Student: The target is a RidA family protein from Pseudomonadota.

Target sequence: MSQLEDKNFLNPQSMPKPFGYSQIVVTGPGRTVYVAGQIALDAQGQLVGAGDIRAQTEQVFRNLQAAMQAAGGDLGDIVKLTVFMVDVGALAIFREVRDRFIKPGPRVPASSLVQVSALFRPEFLIEIEAIGHVAA

Starting minibinder sequence: RAAFVQRLKAKGTLTREDYEELQEVRYEVYDEYDAAEEGGSPGDRARAAELLQLLRVIYELMSAYDIAQKRASQ

Tutor: Every structure and effect on binding we discuss is computed, not measured.

Student: Do R26M, Y30F and R56L together tend to improve or spoil predicted binding?

Tutor: They spoil it badly, leaving no reliable pose. In the starting binder, Arg26 and Arg56 form salt bridges with the target's Asp99 and Glu96, and the Tyr30 hydroxyl bonds to that aspartate's backbone. The nonpolar replacements can do none of this, though their separate costs are unknown.

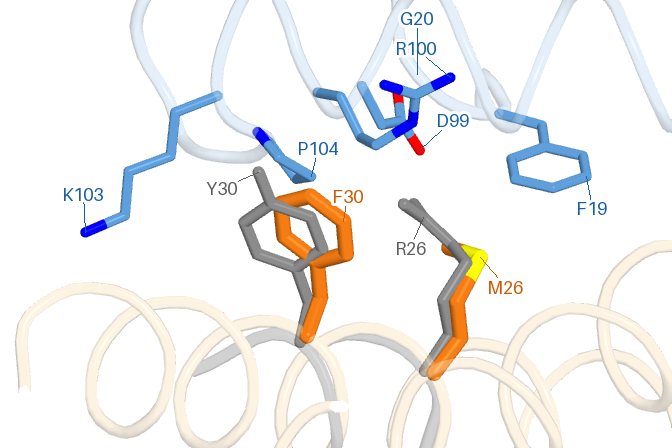
Y30F and R26M on the earlier pose near target Phe19, Asp99 and Pro104, with old side chains gray, new ones orange and target residues blue. Only one of the repeated predictions is pictured each time, with dashes for its possible hydrogen bonds; the description keeps to bonds found in a majority of the models.

Student: How does predicted binding shift, if at all, with Q23H, R56Y and D66Y?

Tutor: It shifts downward, and the binder's placement becomes uncertain. Gln23 was hydrogen-bonded to the backbone of target Pro18, while Arg56 and Asp66 paired with target Glu96 and Arg95. Giving up two charge pairs for neutral rings may explain the drop.

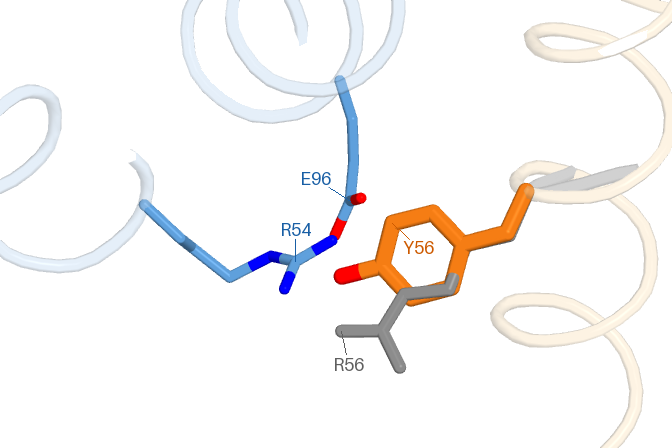
R56Y on the earlier pose, beside target Arg54 and Glu96.

Student: Is the M62T mutant predicted to bind more strongly?

Tutor: No, it appears to bind more weakly. Met62 rests against the target's Phe19. Threonine is short, polar and branched near the backbone, which may suit this helical site poorly, but there is no dependable pose to check.

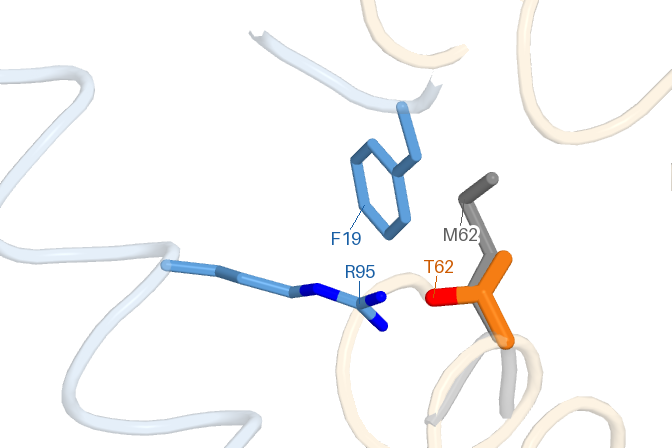
M62T on the earlier pose, near target Phe19 and Arg95.

Student: Are Y19R, E20K and S63D likely to strengthen binding?

Tutor: No, they are predicted to weaken it greatly, with no settled pose. The binder's Tyr19 and Glu20 only graze the target, but Ser63 fits against target Leu91 and Ala92 and hydrogen-bonds to Arg95. A charge in that snug spot may be costly, though the other changes could contribute.

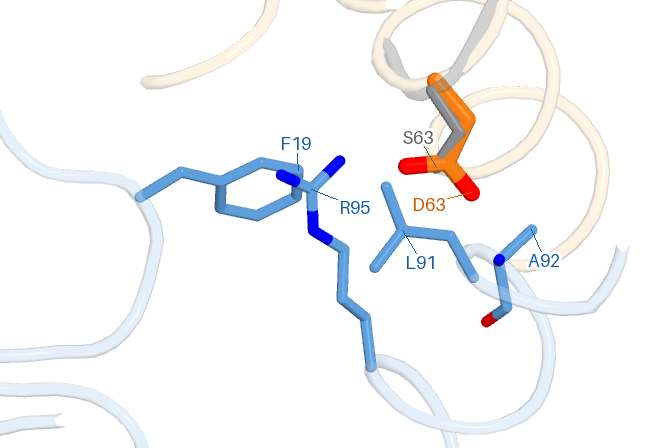
S63D on the earlier pose, by target Leu91, Ala92 and Arg95.

Student: Does M62L tend to improve or spoil predicted binding?

Tutor: It improves it greatly and gives a new running best. Leucine gives up methionine's contact with target Phe19 and only brushes Arg95. The binder's Tyr19 now meets that phenylalanine, while its Arg26 and Tyr59 leave it. Leucine may favor a better overall fit, but the contacts don't explain so large a gain.

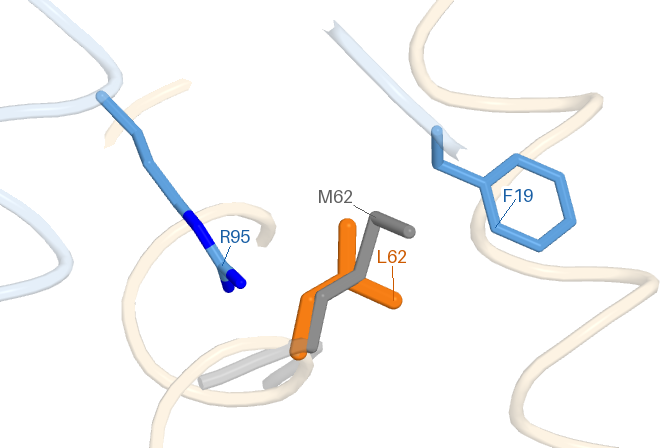
M62L with target Phe19 and Arg95.

Student: With Leu62 kept, how does predicted binding shift with Y30F?

Tutor: It shifts upward, so Phe30 is kept too. The hydrogen bond to the backbone of target Asp99 goes, but the ring still lies against Asp99 and Pro104 and adds Arg100 and Lys103. Packing seems to matter more here than the hydroxyl.

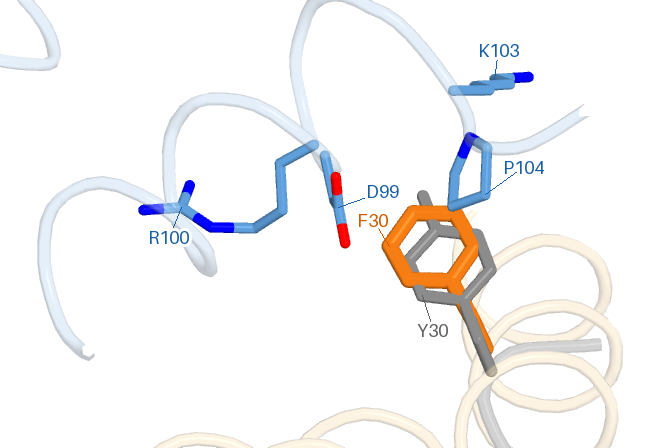
Y30F among target Asp99, Arg100, Lys103 and Pro104.

Student: Is the mutant with Q23Y, Y33F and K70W predicted to bind more strongly?

Tutor: Yes, it appears to, and becomes the running best. Tyr23 keeps glutamine's contact with target Phe19 and adds hydrogen bonds to the backbone of Phe19 and Gly20. The binder's Arg16 and Glu20 also close in on that ring. Phe33 touches target Arg100 as tyrosine did, and position 70 still has no steady partner. Tyr23 is thus a plausible contributor, though it isn't tested alone.

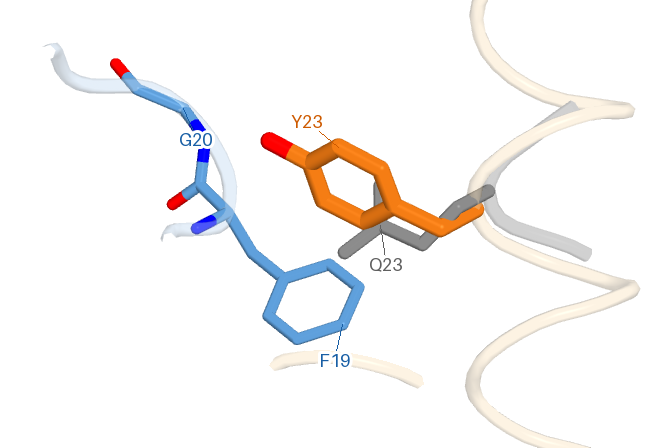
Q23Y beside target Phe19 and Gly20.

Student: Are R16D, L52P and Y59Q likely to strengthen binding?

Tutor: No, the prediction is far weaker, and the pose is unresolved. Tyr59 spanned the target's Ala92, Arg95, Glu96 and Asp99, hydrogen-bonding to the last, and glutamine offers less surface. Arg16 and Leu52 also touched the target, and proline may distort the binder's third helix.

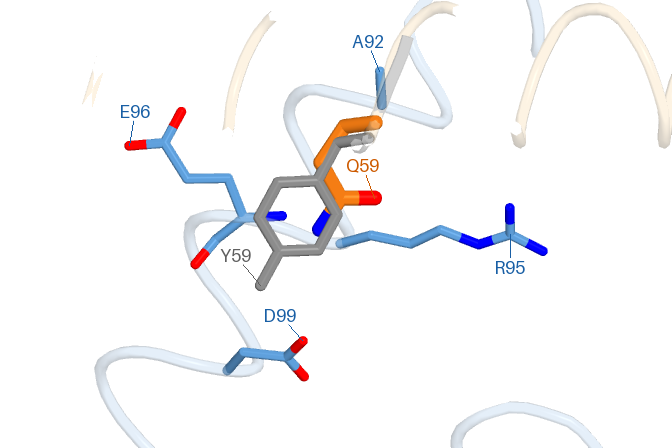
Y59Q on the earlier pose, facing target Ala92, Arg95, Glu96 and Asp99.

Student: Do R16Q, A46K and D66E tend to improve or spoil predicted binding?

Tutor: They spoil it badly. Glu66 preserves the salt bridge to target Arg95 and reaches Phe19, while binder position 46 stays clear of the interface. However, binder positions 16, 19 and 20 all let go of that phenylalanine, and Tyr23 loses its bond to target Gly20. New contacts with target Lys17 and Pro18 apparently don't compensate.

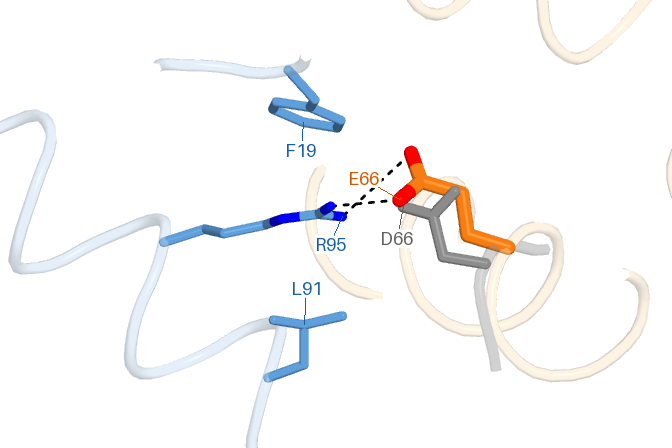
D66E with target Phe19, Leu91 and Arg95.

Student: How does predicted binding shift, if at all, with L62F?

Tutor: It shifts sharply downward. Like leucine, phenylalanine only skims target Arg95, but neighboring binder Ser63 loses its packing against target Leu91 and its bond to the Ala92 backbone. The bulkier ring may disturb how the helix sits.

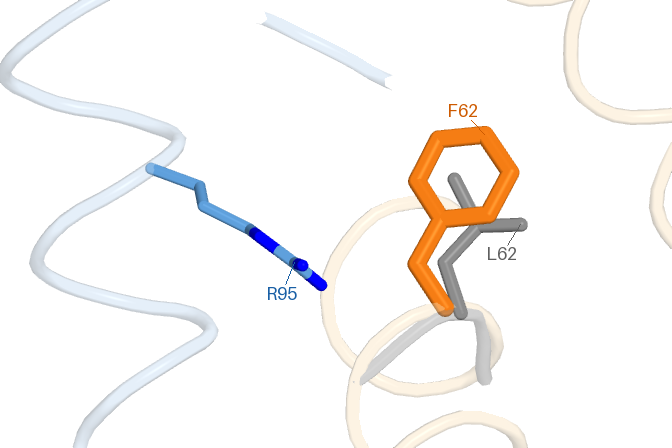
L62F beside target Arg95.

Student: Is the mutant with F30L, Y59R and S63K predicted to bind more strongly?

Tutor: No, it appears far weaker and has no trustworthy pose. It removes two rings that flanked target Asp99 and replaces a small, closely fitted serine. It would also put two positive charges near target Arg95. Any of these could hurt.

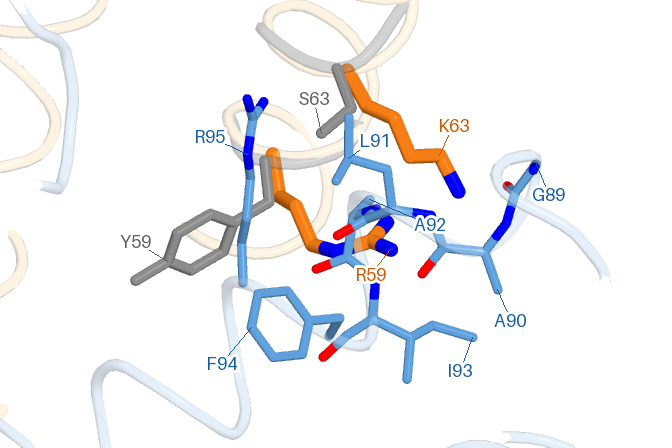
Y59R and S63K on the earlier pose, along target Gly89 to Arg95.

Student: Are R56K, L62W and I67S likely to strengthen binding?

Tutor: No, they are expected to weaken it greatly. Trp62 touches more than leucine did, reaching target Phe19, Gly20 and Arg95. But Lys56 loses arginine's salt bridge to target Glu96, and Ser67 loses isoleucine's contact with target Leu91. Those losses, tryptophan's bulk, or both may be responsible.

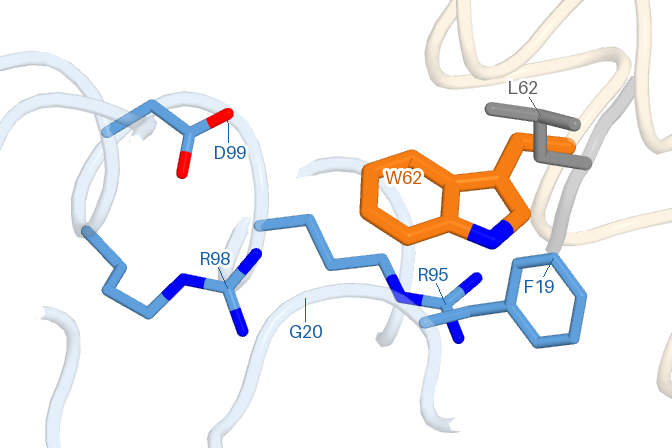
L62W among target Phe19, Gly20 and Arg95.

Student: Does E60K tend to improve or spoil predicted binding?

Tutor: It seems to do neither, so the running best keeps Glu60. Glutamate leans on target Ala92, and lysine hardly reaches it. Neither forms a salt bridge, which may be why reversing the charge matters little.

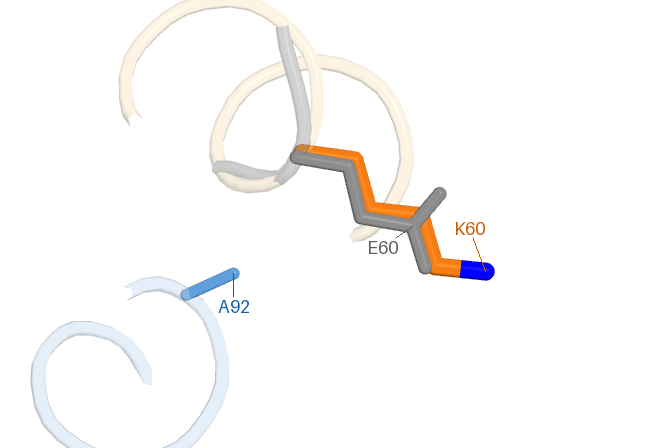
E60K beside target Ala92.

Student: How does predicted binding shift, if at all, with Y19S, Y23K and D34N?

Tutor: It falls steeply, and no clear pose emerges. Both binder tyrosines lay against target Phe19, and Asp34 paired with target Lys103. The changes probably loosen two separate parts of the interface at once.

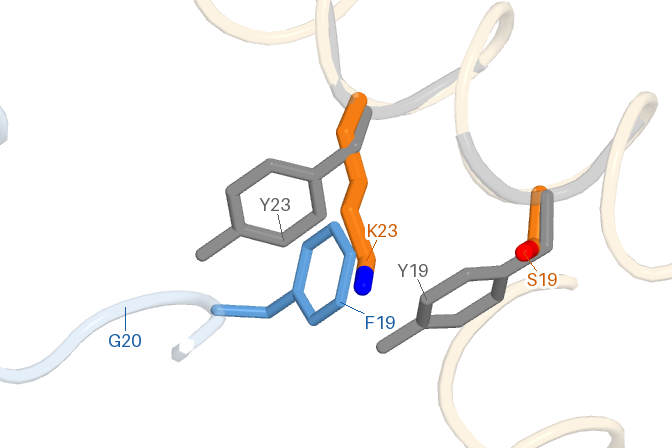
Y23K and Y19S on the earlier pose, near target Phe19 and Gly20.

Student: Is the mutant with Y23M, L52N and L62D predicted to bind more strongly?

Tutor: Yes, it appears to, and all three changes enter the running best. Met23 still touches target Phe19, without tyrosine's backbone bonds. Asn52 trades packing against target Glu96 for a hydrogen bond to Arg100, and Asp62 forms a salt bridge with target Arg95. Binder Glu24 also pairs with target Lys17, although Arg26 loses its bridge to target Asp99. The new polar contacts may outweigh the losses.

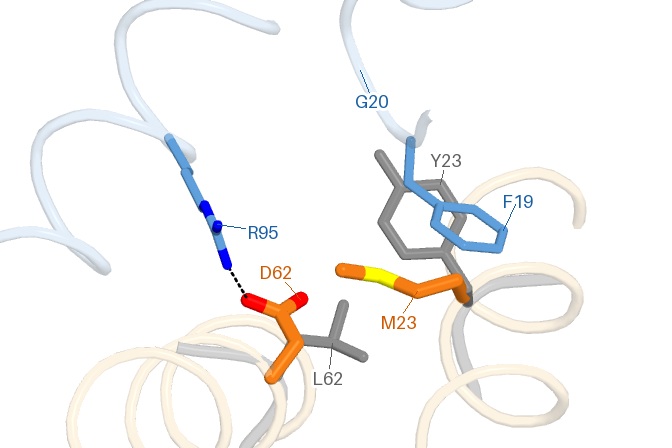
Y23M and L62D with target Phe19, Gly20 and Arg95.

Student: Are F33H, L55V and S63H likely to strengthen binding?

Tutor: No, modelled binding is much weaker, with the placement in doubt. Phe33 rested on target Arg100, which Leu55 only grazed. Histidine may be too large for Ser63's niche against target Leu91 and Ala92. Every mutant replacing that serine so far fares badly, though always alongside other changes.

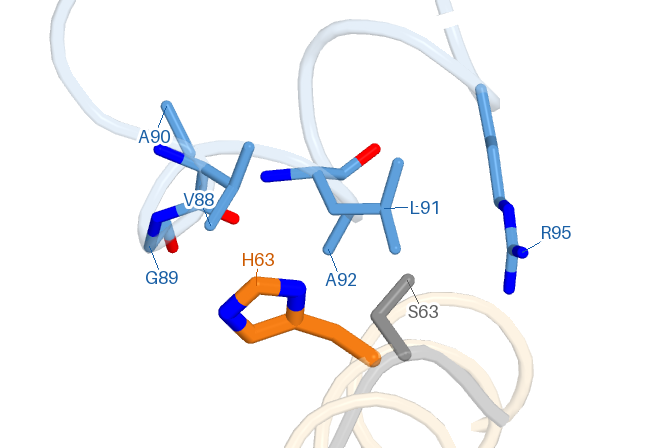
S63H on the earlier pose, near target Leu91, Ala92 and Arg95.

Student: Does D62L alone tend to improve or spoil predicted binding?

Tutor: It tends to spoil it, so Asp62 stays. Leucine touches target Phe19, and binder Arg26 regains its bridge to target Asp99. But the bridge from position 62 to target Arg95 goes, and binder Tyr19 and Glu20 slip off the phenylalanine. In this background, the charge pair seems worth more than leucine's packing.

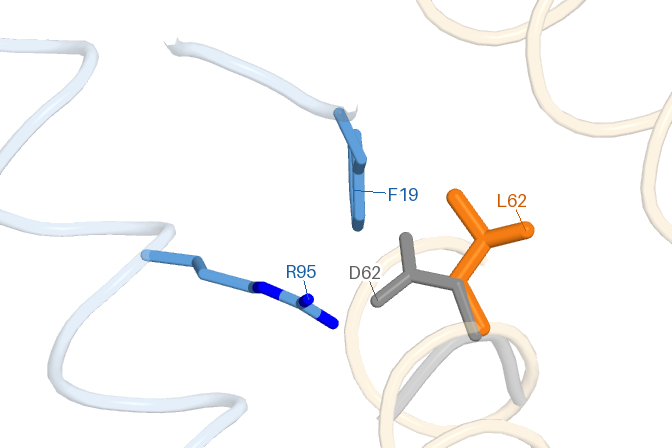
D62L with target Phe19 and Arg95.

Student: How does predicted binding shift, if at all, with M23Y, R26Y and D62L?

Tutor: It shifts upward, giving a new running best. Tyr23 restores the bonds to the backbone of target Phe19 and Gly20. Arg26 sat near the target's positive Arg95 and Arg98, whereas neutral Tyr26 hydrogen-bonds to target Asp99 and lies against Pro104, probably relieving repulsion. Leu62 gives up the salt bridge again. Since that change alone is unfavorable, the gain seems to come from one or both tyrosines.

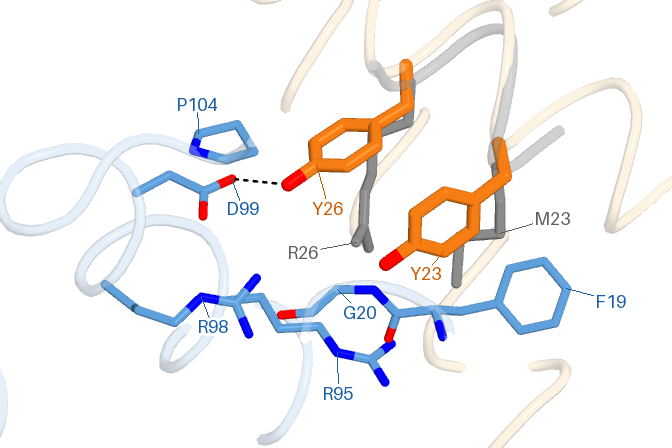
R26Y and M23Y among target Phe19, Gly20, Arg95, Arg98, Asp99 and Pro104.

Student: Which design ranks highest overall?

Tutor: This last mutant, which is predicted to bind far better than the start. It carries Q23Y, R26Y, Y30F, Y33F, L52N, M62L and K70W.

Final sequence: RAAFVQRLKAKGTLTREDYEELYEVYYEVFDEFDAAEEGGSPGDRARAAELNQLLRVIYELLSAYDIAQWRASQ

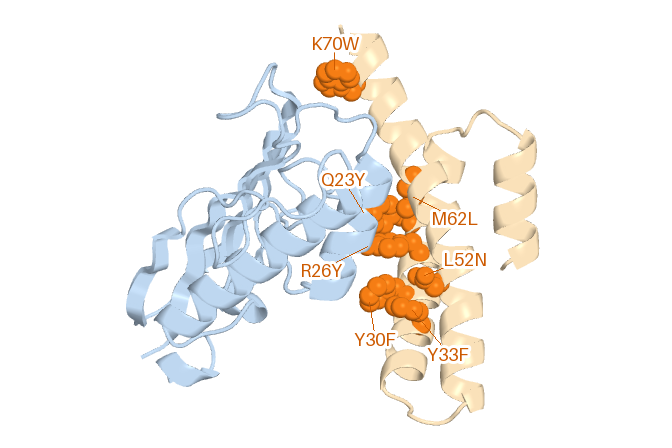
The final complex, with the target pale blue, the binder pale orange and side chains that differ from the start as orange spheres.

Student: So what does this target want from a binder?

Tutor: On the binder's second helix, the predictions favor aromatic side chains. Tyr19 and Tyr23, helped by Arg16 and Glu20, surround target Phe19, with the hydroxyl at 23 bonding to the loop's backbone. Tyr26, Tyr27 and Phe30 cover the patch around target Asp99 and Pro104, while acidic Asp34 and Glu38 pair with target Lys103.

On the third helix, they favor Tyr59 lying across the target's helix, a small Ser63, and hydrophobic Ile67 against target Leu91. Arg56 and Asp66 supply opposite charges for target Glu96 and Arg95. Position 62 does well with leucine, or with aspartate, which beats it in the one direct comparison.

The predictions disfavor threonine or phenylalanine at 62. Less certainly, since the changes come in groups, they also argue against enlarging Ser63, replacing Tyr59 or Arg56, putting proline in a helix, or loosening the cluster around target Phe19.